# Mutating a minibinder against a Pedobacter response regulator

The target was a LytR/AlgR family response regulator transcription factor from Pedobacter, possibly just one domain of it. The site was a stretch of strand with its neighboring loops and two flanking helices, and the binder was a 63-residue miniprotein. Every structure and binding change described here came from a computational model, and none was observed in an experiment.

Target sequence: MKQLLDKNSKNKKAYNCVVIDDEPHVLFQISDYVSAVRKLKLVASFLKPVDGINFINSTNTRIDFLFLDISMQVLNGIETASLLRDKVQFLIFITAYEKYAIEAFHADCDAFVLKPISFEKLLNTVNLLLKKHHRLK

Starting binder: MSPEARRAVEEALEAIREFREQGPLAPPRAERTFRFSGGEIVVDVRRLDDGSVEALLRAVEDQ

The two are predicted to dock like this:
Amino acid sequence: MKQLLDKNSKNKKAYNCVVIDDEPHVLFQISDYVSAVRKLKLVASFLKPVDGINFINSTNTRIDFLFLDISMQVLNGIETASLLRDKVQFLIFITAYEKYAIEAFHADCDAFVLKPISFEKLLNTVNLLLKKHHRLK
Amino acid sequence: MSPEARRAVEEALEAIREFREQGPLAPPRAERTFRFSGGEIVVDVRRLDDGSVEALLRAVEDQ
Repeated sequence: MKQLLDKNSKNKKAYNCVVIDDEPHVLFQISDYVSAVRKLKLVASFLKPVDGINFINSTNTRIDFLFLDISMQVLNGIETASLLRDKVQFLIFITAYEKYAIEAFHADCDAFVLKPISFEKLLNTVNLLLKKHHRLK
Repeated sequence: MSPEARRAVEEALEAIREFREQGPLAPPRAERTFRFSGGEIVVDVRRLDDGSVEALLRAVEDQ
């Protein structure tokens, strides 16, 4: 039940993105990558999962991409994904911890990216997912 | 998640580990596909100039 409605404005809309990562330099890096892609719009970024959850649950804005880190010390990333799965179109995990891939796909993620991540990899991932999304309409 | 899909993810993770163990003369990029009933797990790996490995896993459902 996504209500993101902008039927009468324009045919082309930027895809809304949120980034959640508890490492500031990685958060800035991914946020910068998103901001560099013309078809993407960085709506918000959060160091703490609880802030991202509150934002996404309260916003009227459709969230097309959620980039989410899973921390080794806290399984908050998987729990965050479960709480937000139905609120975002595409869920992308970006993490250093390959051992969480099973749980990520169990939570129905669309992509699981092991760090490091380059601009090229982020762009390719987005384009691959949008190709799938286009076919589902 | 089905047991077959779980095994496909596990095979993808093993493929990443195998790719990391390859030497500098091996191809610097690979793509592997692991089929299961209802879809596939696609893994894409690339070795960067500093020797680190970049990896992407994604699920693709059959139509």

In the starting model, the binder's helix lay against target residues E98 to F105, and its third strand paired with target F112 and L114. Below, residues numbered up to 63 belong to the binder and higher numbers to the target. A script chose the mutations, applying each set to the best design so far, called the parent sequence.

1. L56P and R58A changed the third strand, where L56 had touched target K121 and T125, and R58 had touched A111 and L128. Against the parent sequence, this design likely lost on predicted binding by a wide margin. The model could not place it reliably. Proline fits poorly in the middle of a strand and may have disrupted the pairing, though R58A also removed a long contacting side chain.

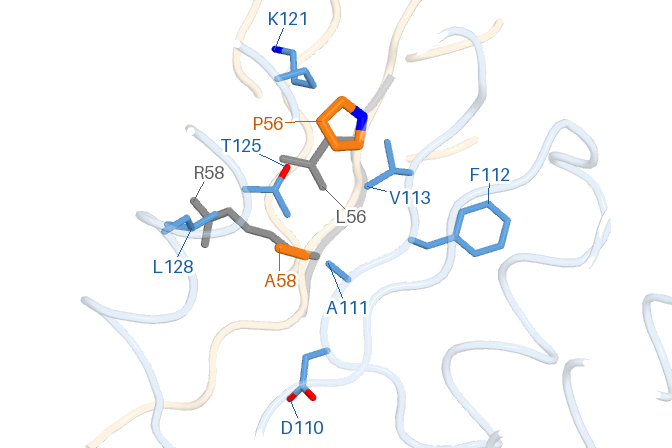
L56P and R58A near target A111, K121, T125 and L128, with old side chains in gray, new ones in orange and target residues in blue. The close-ups each come from a single predicted structure, whose polar contacts are dashed; the text follows the consensus of the predictions, so the two can differ.

2. A5M and I16V changed the helix. A5 had made no lasting contact, while I16 had rested against target L114. Carrying both, the binder was predicted to bind better, and it became the parent sequence. M5 reached target F105, and M1 added contacts with I102 and H106, while V16 only grazed L114. Fuller coverage around F105 plausibly outweighed that loss.

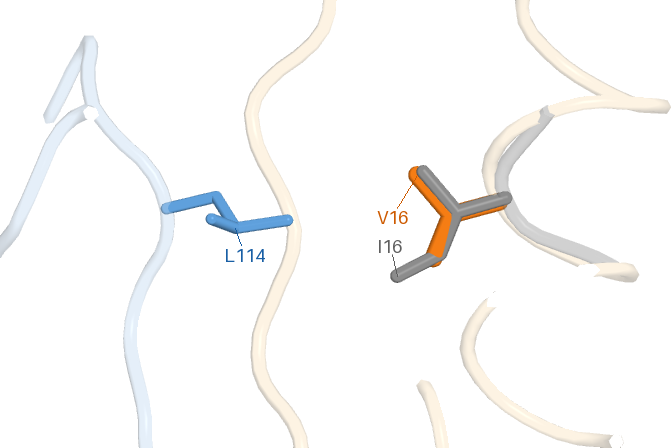
I16V beside target L114.

3. R46D and E54T replaced two residues that had hydrogen-bonded to target S118. R46 had also formed a salt bridge with E120, and E54 had touched K121. Per the model, binding moved upward, and both mutations were carried forward. D46 formed a salt bridge with K121, while T54 hydrogen-bonded to the backbone of L114 and P116. The acid may have suited the nearby lysine, and threonine is a good strand former.

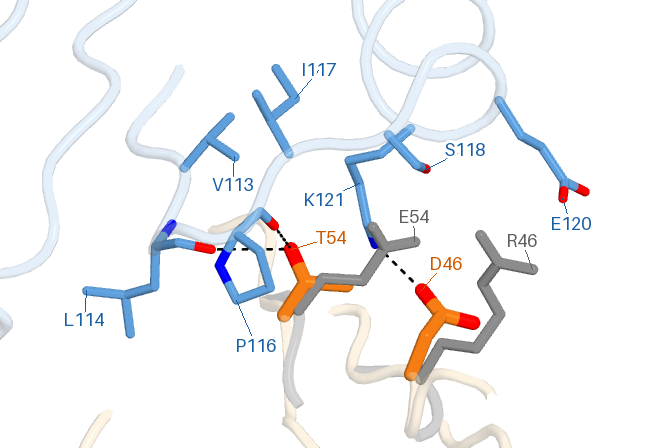
E54T and R46D near target L114, P116, S118, E120 and K121.

4. L48R, A55L and A59N came together. L48 had touched target P116, A55 had paired with L114 through its backbone, and A59 had touched F105. The prediction was a heavy loss against the parent sequence. The binder shifted, with L55 now pairing with F112 and touching F105, while R48 and N59 held no contacts. The larger residue at 55 may have favored a different strand alignment.

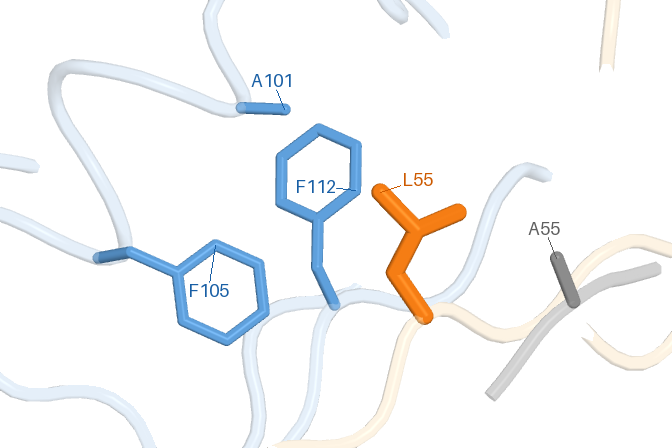
A55L near target A101, F105 and F112, with the earlier binder laid onto the new pose.

5. L56V, R58F and A59P altered residues that had touched target A111 and T125, L128, and F105, respectively. With these, the binder was expected to bind like the parent sequence, which stayed in place. V56 met V113 and K121, F58 covered A111 and L128, and P59 kept F105. This stretch seemed to accept other nonpolar residues, even a proline beyond the paired segment.

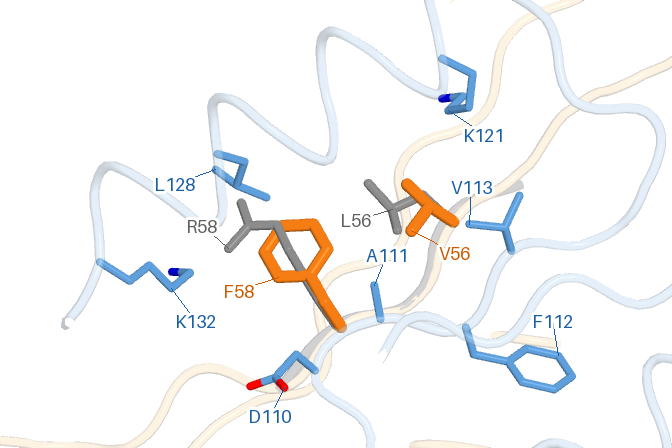
L56V and R58F near target A111, V113, K121 and L128.

6. M1Q and V9E replaced residues that had both touched target I102 and F105, with M1 also reaching H106 and V9 reaching A101. Modelled binding fell sharply. Q1 kept only H106, and E9 lost A101. Placing a charge against this greasy patch was probably costly, although the loss of methionine could have contributed.

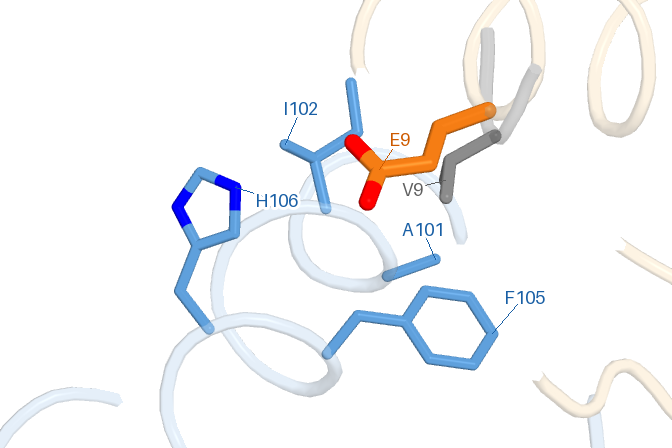
V9E near target A101, I102, F105 and H106.

7. R6Q and L13H changed the helix where R6 had touched target I102, and L13 had touched E98 and A101. Against the parent sequence, the pair was predicted to lose badly. Q6 kept I102, but H13 left A101 for E98 and K99, and the salt bridge from binder R17 to E98 disappeared. The more polar histidine seemed a poor substitute for leucine against A101.

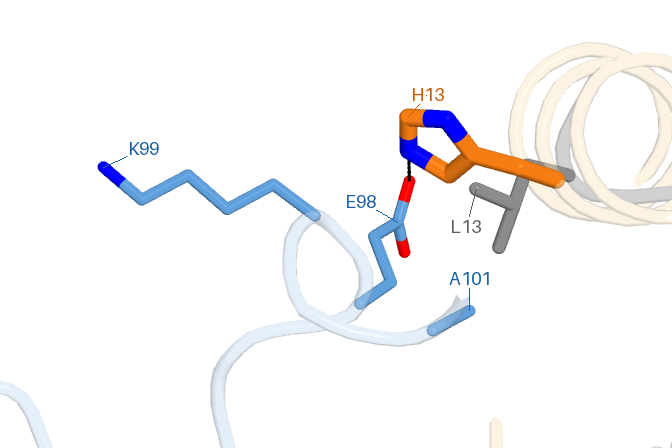
L13H near target E98, K99 and A101.

8. E11Q and S37P changed a helix residue and a loop residue, neither in regular contact with the target. The computed binding was about that of the parent sequence, which was retained. The new residues also stayed clear of the target, probably explaining the tie.

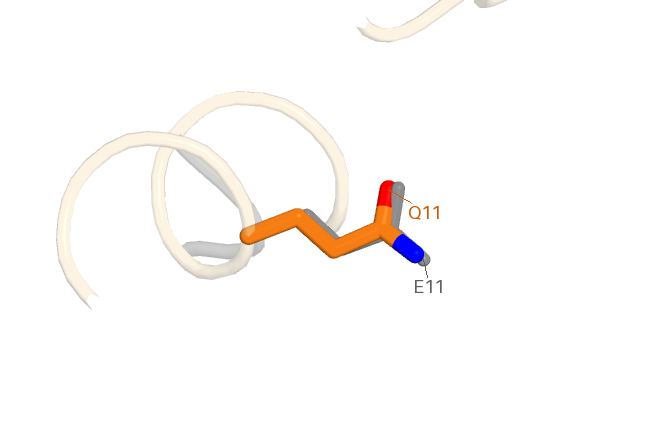
E11Q, with no target residue close enough to draw.

9. R58Y and Q63Y replaced an arginine that had touched target L128 and a terminal glutamine that had brushed R135. Per the model, binding moved neither up nor down, and the parent sequence stood. Y58 kept L128, while Y63 found no partner. A ring apparently served about as well as the arginine's long carbon chain.

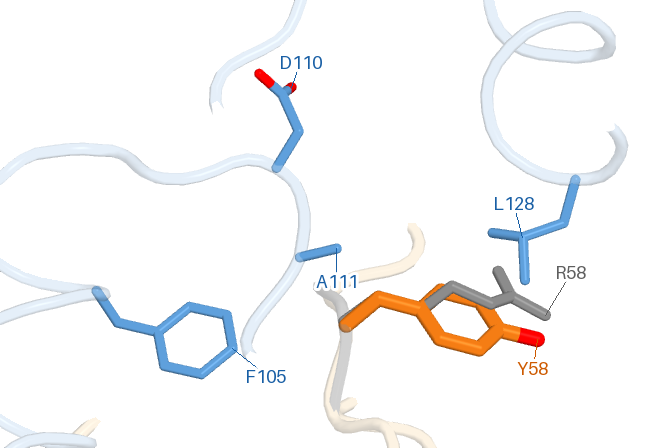
R58Y near target D110, A111 and L128.

10. L25A and G38E changed two loop residues that had sat off the interface. The design likely tied with the parent sequence on predicted binding and was not kept. Neither new residue engaged the target, and binder M1 lost its contact with I102 at little apparent cost.

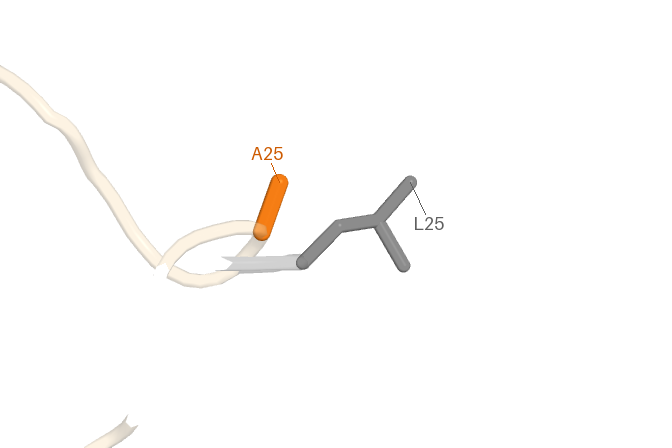
L25A, with no target residue within drawing range.

11. V9I, A15F and R58Y were combined. V9 had touched target A101, I102 and F105, R58 had touched L128, and A15 had no partner. Carrying all three, the binder was predicted to bind better and became the parent sequence. I9 and Y58 kept the same partners, F15 gained none, and binder D44 formed a salt bridge with K121. Isoleucine may have filled the nonpolar patch more completely. The tie in design 9 hinted that R58Y alone was not responsible, but no mutation was isolated.

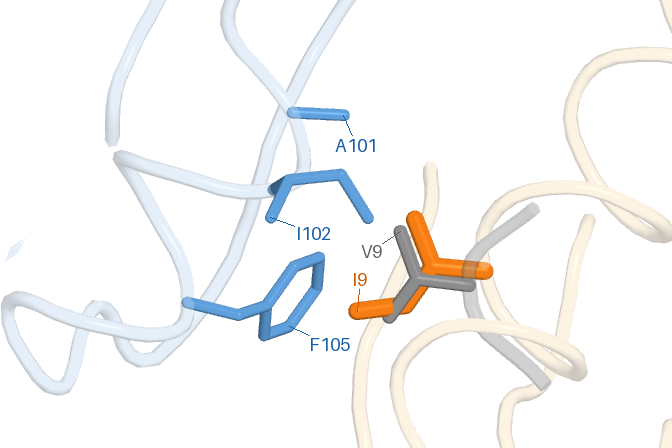
V9I beside target A101, I102 and F105.

12. R20H and L57S came next. R20 had formed a salt bridge with target E98, while L57 had touched F105 and paired with the F112 backbone. Computed binding dropped steeply. H20 lost the salt bridge, and S57 kept both contacts but offered far less nonpolar surface. Either change could explain the drop.

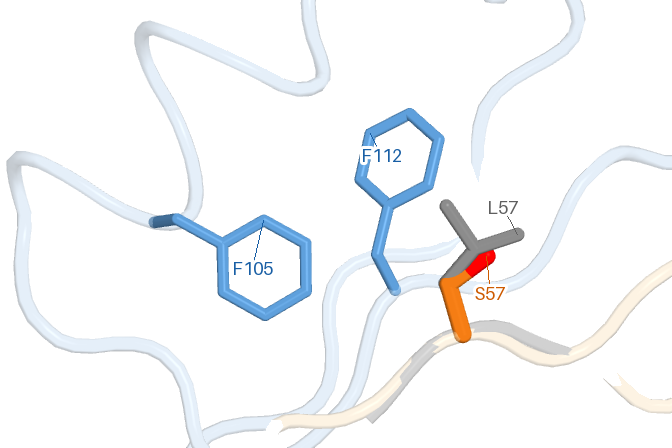
L57S beside target F105 and F112.

13. D44S and A55R replaced an aspartate salt-bridged to target K121 and the alanine paired with L114. Against the parent sequence, the model predicted a large loss. S44 traded the salt bridge for a hydrogen bond. R55 kept L114 and reached the K115 backbone, but binder L48, S52 and T54 all lost P116. The long arginine may have pried that end away, alongside the lost charge pair.

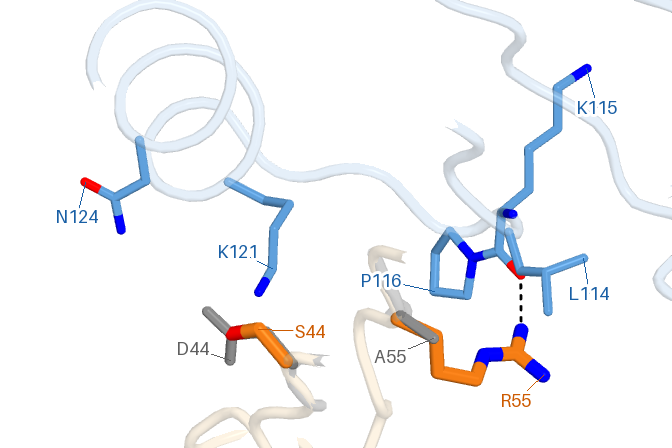
A55R and D44S near target L114, K115, P116 and K121.

14. I9M and L48S changed two nonpolar contacts, I9 with target A101, I102 and F105, and L48 with P116 and S118. This binder was expected to bind much worse than the parent sequence. M9 missed I102, and S48 lost both partners. Flexible methionine may have fitted less snugly than a branched residue, and serine probably left P116 less covered.

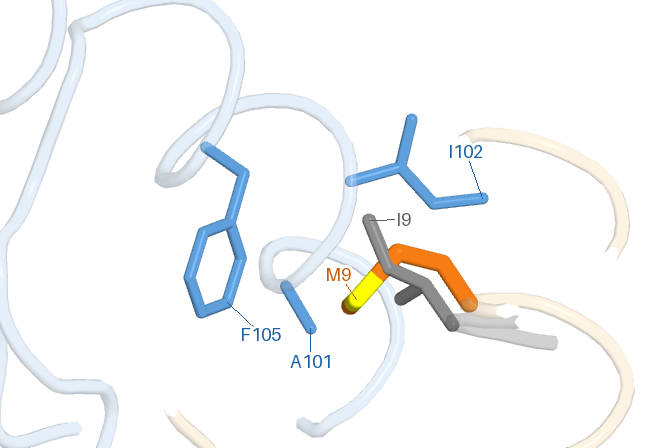
I9M beside target A101, I102 and F105.

15. T54Q and L57Y enlarged two strand residues. T54 had hydrogen-bonded to the target P116 backbone and touched K121, while L57 had touched F105 and paired with F112. Per the model, binding moved far downward. Q54 bonded to S118 instead, much as the original glutamate had, and Y57 lay against both phenylalanines. Binder R17 lost E98, so the added bulk may have nudged the helix, but the local contacts did not explain so large a fall.

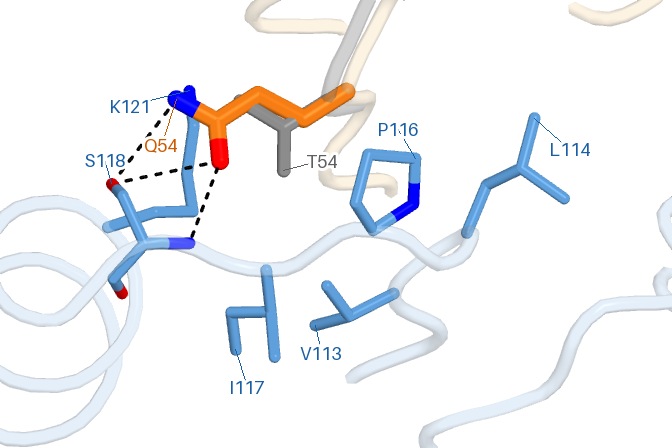
T54Q near target L114, P116, S118 and K121.

16. L13H and A55I replaced the leucine against target A101 and the alanine paired with L114. The pair likely lost heavily to the parent sequence on predicted binding. H13 left A101 to hydrogen-bond with the E98 backbone, and binder R17 lost its salt bridge. I55 kept the pairing, but binder L48 lost P116, again suggesting crowding at 55.

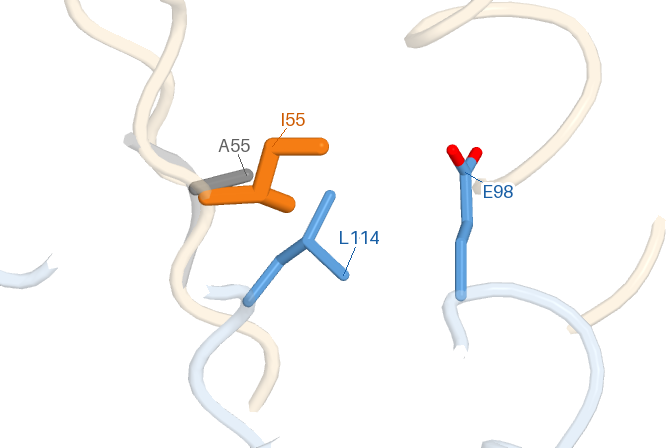
A55I near target E98 and L114.

17. L13H, L48T and A59Q changed residues that had contacted target A101, P116 and S118, and K132, respectively. With these, the binder was modelled as binding far worse than the parent sequence. H13 again moved to E98 and K99, T48 only skimmed P116, and Q59 kept the backbone hydrogen bond to K132. The two lost leucines were the likelier causes.

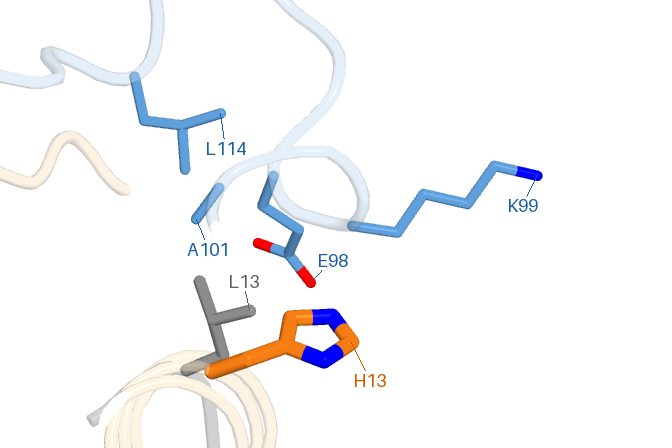
L13H near target E98, K99, A101 and L114.

18. E10R and S52D replaced a glutamate that had grazed target I102 and a serine that had rested on P116. Predicted binding fell a long way, and no trustworthy bound arrangement emerged. Aspartate may have been unwelcome against the proline ring, but without a pose the cause remained uncertain.

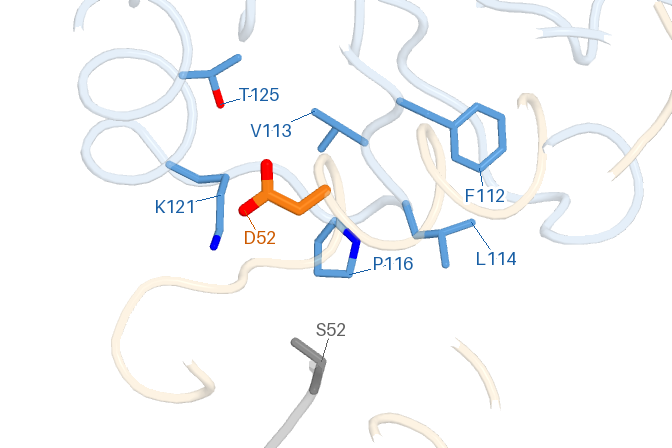
S52D near target L114, P116 and K121, with the variant laid onto the earlier design's pose.

The best design overall was design 11, which carried A5M, V9I, A15F, I16V, R46D, E54T and R58Y. It was predicted to bind far better than the starting binder, with a confidently modelled interface.

Final binder: MSPEMRRAIEEALEFVREFREQGPLAPPRAERTFRFSGGEIVVDVDRLDDGSVTALLYAVEDQ

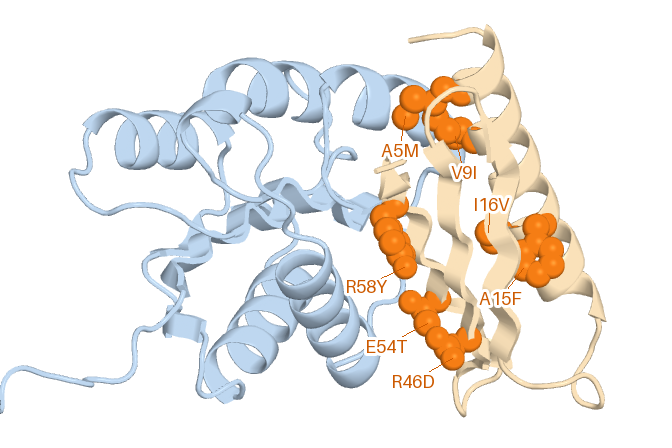
The final complex, with the target in pale blue, the binder in pale orange and side chains that differ from the start as orange spheres.

Because mutations always came in groups, the lessons about single positions were inferences. The predictions favored nonpolar cover for target A101, I102 and F105, with methionine at binder positions 1 and 5, valine or isoleucine at 9, and leucine at 13 and 57. They also favored a strand paired with target F112 and L114, with a small alanine at 55, threonine at 54, and leucine at 48 and serine at 52 against P116. Charge pairs flanked this core, with R17 and R20 facing target E98, and D44 and D46 facing K121. Position 58 accepted arginine or an aromatic ring against L128, and the loop changes away from the site mattered little.

The predictions argued against proline at 56, bulk at 55, histidine at 13, charge or methionine at 9, and polar replacements for L48, since every design carrying one of these fared far worse.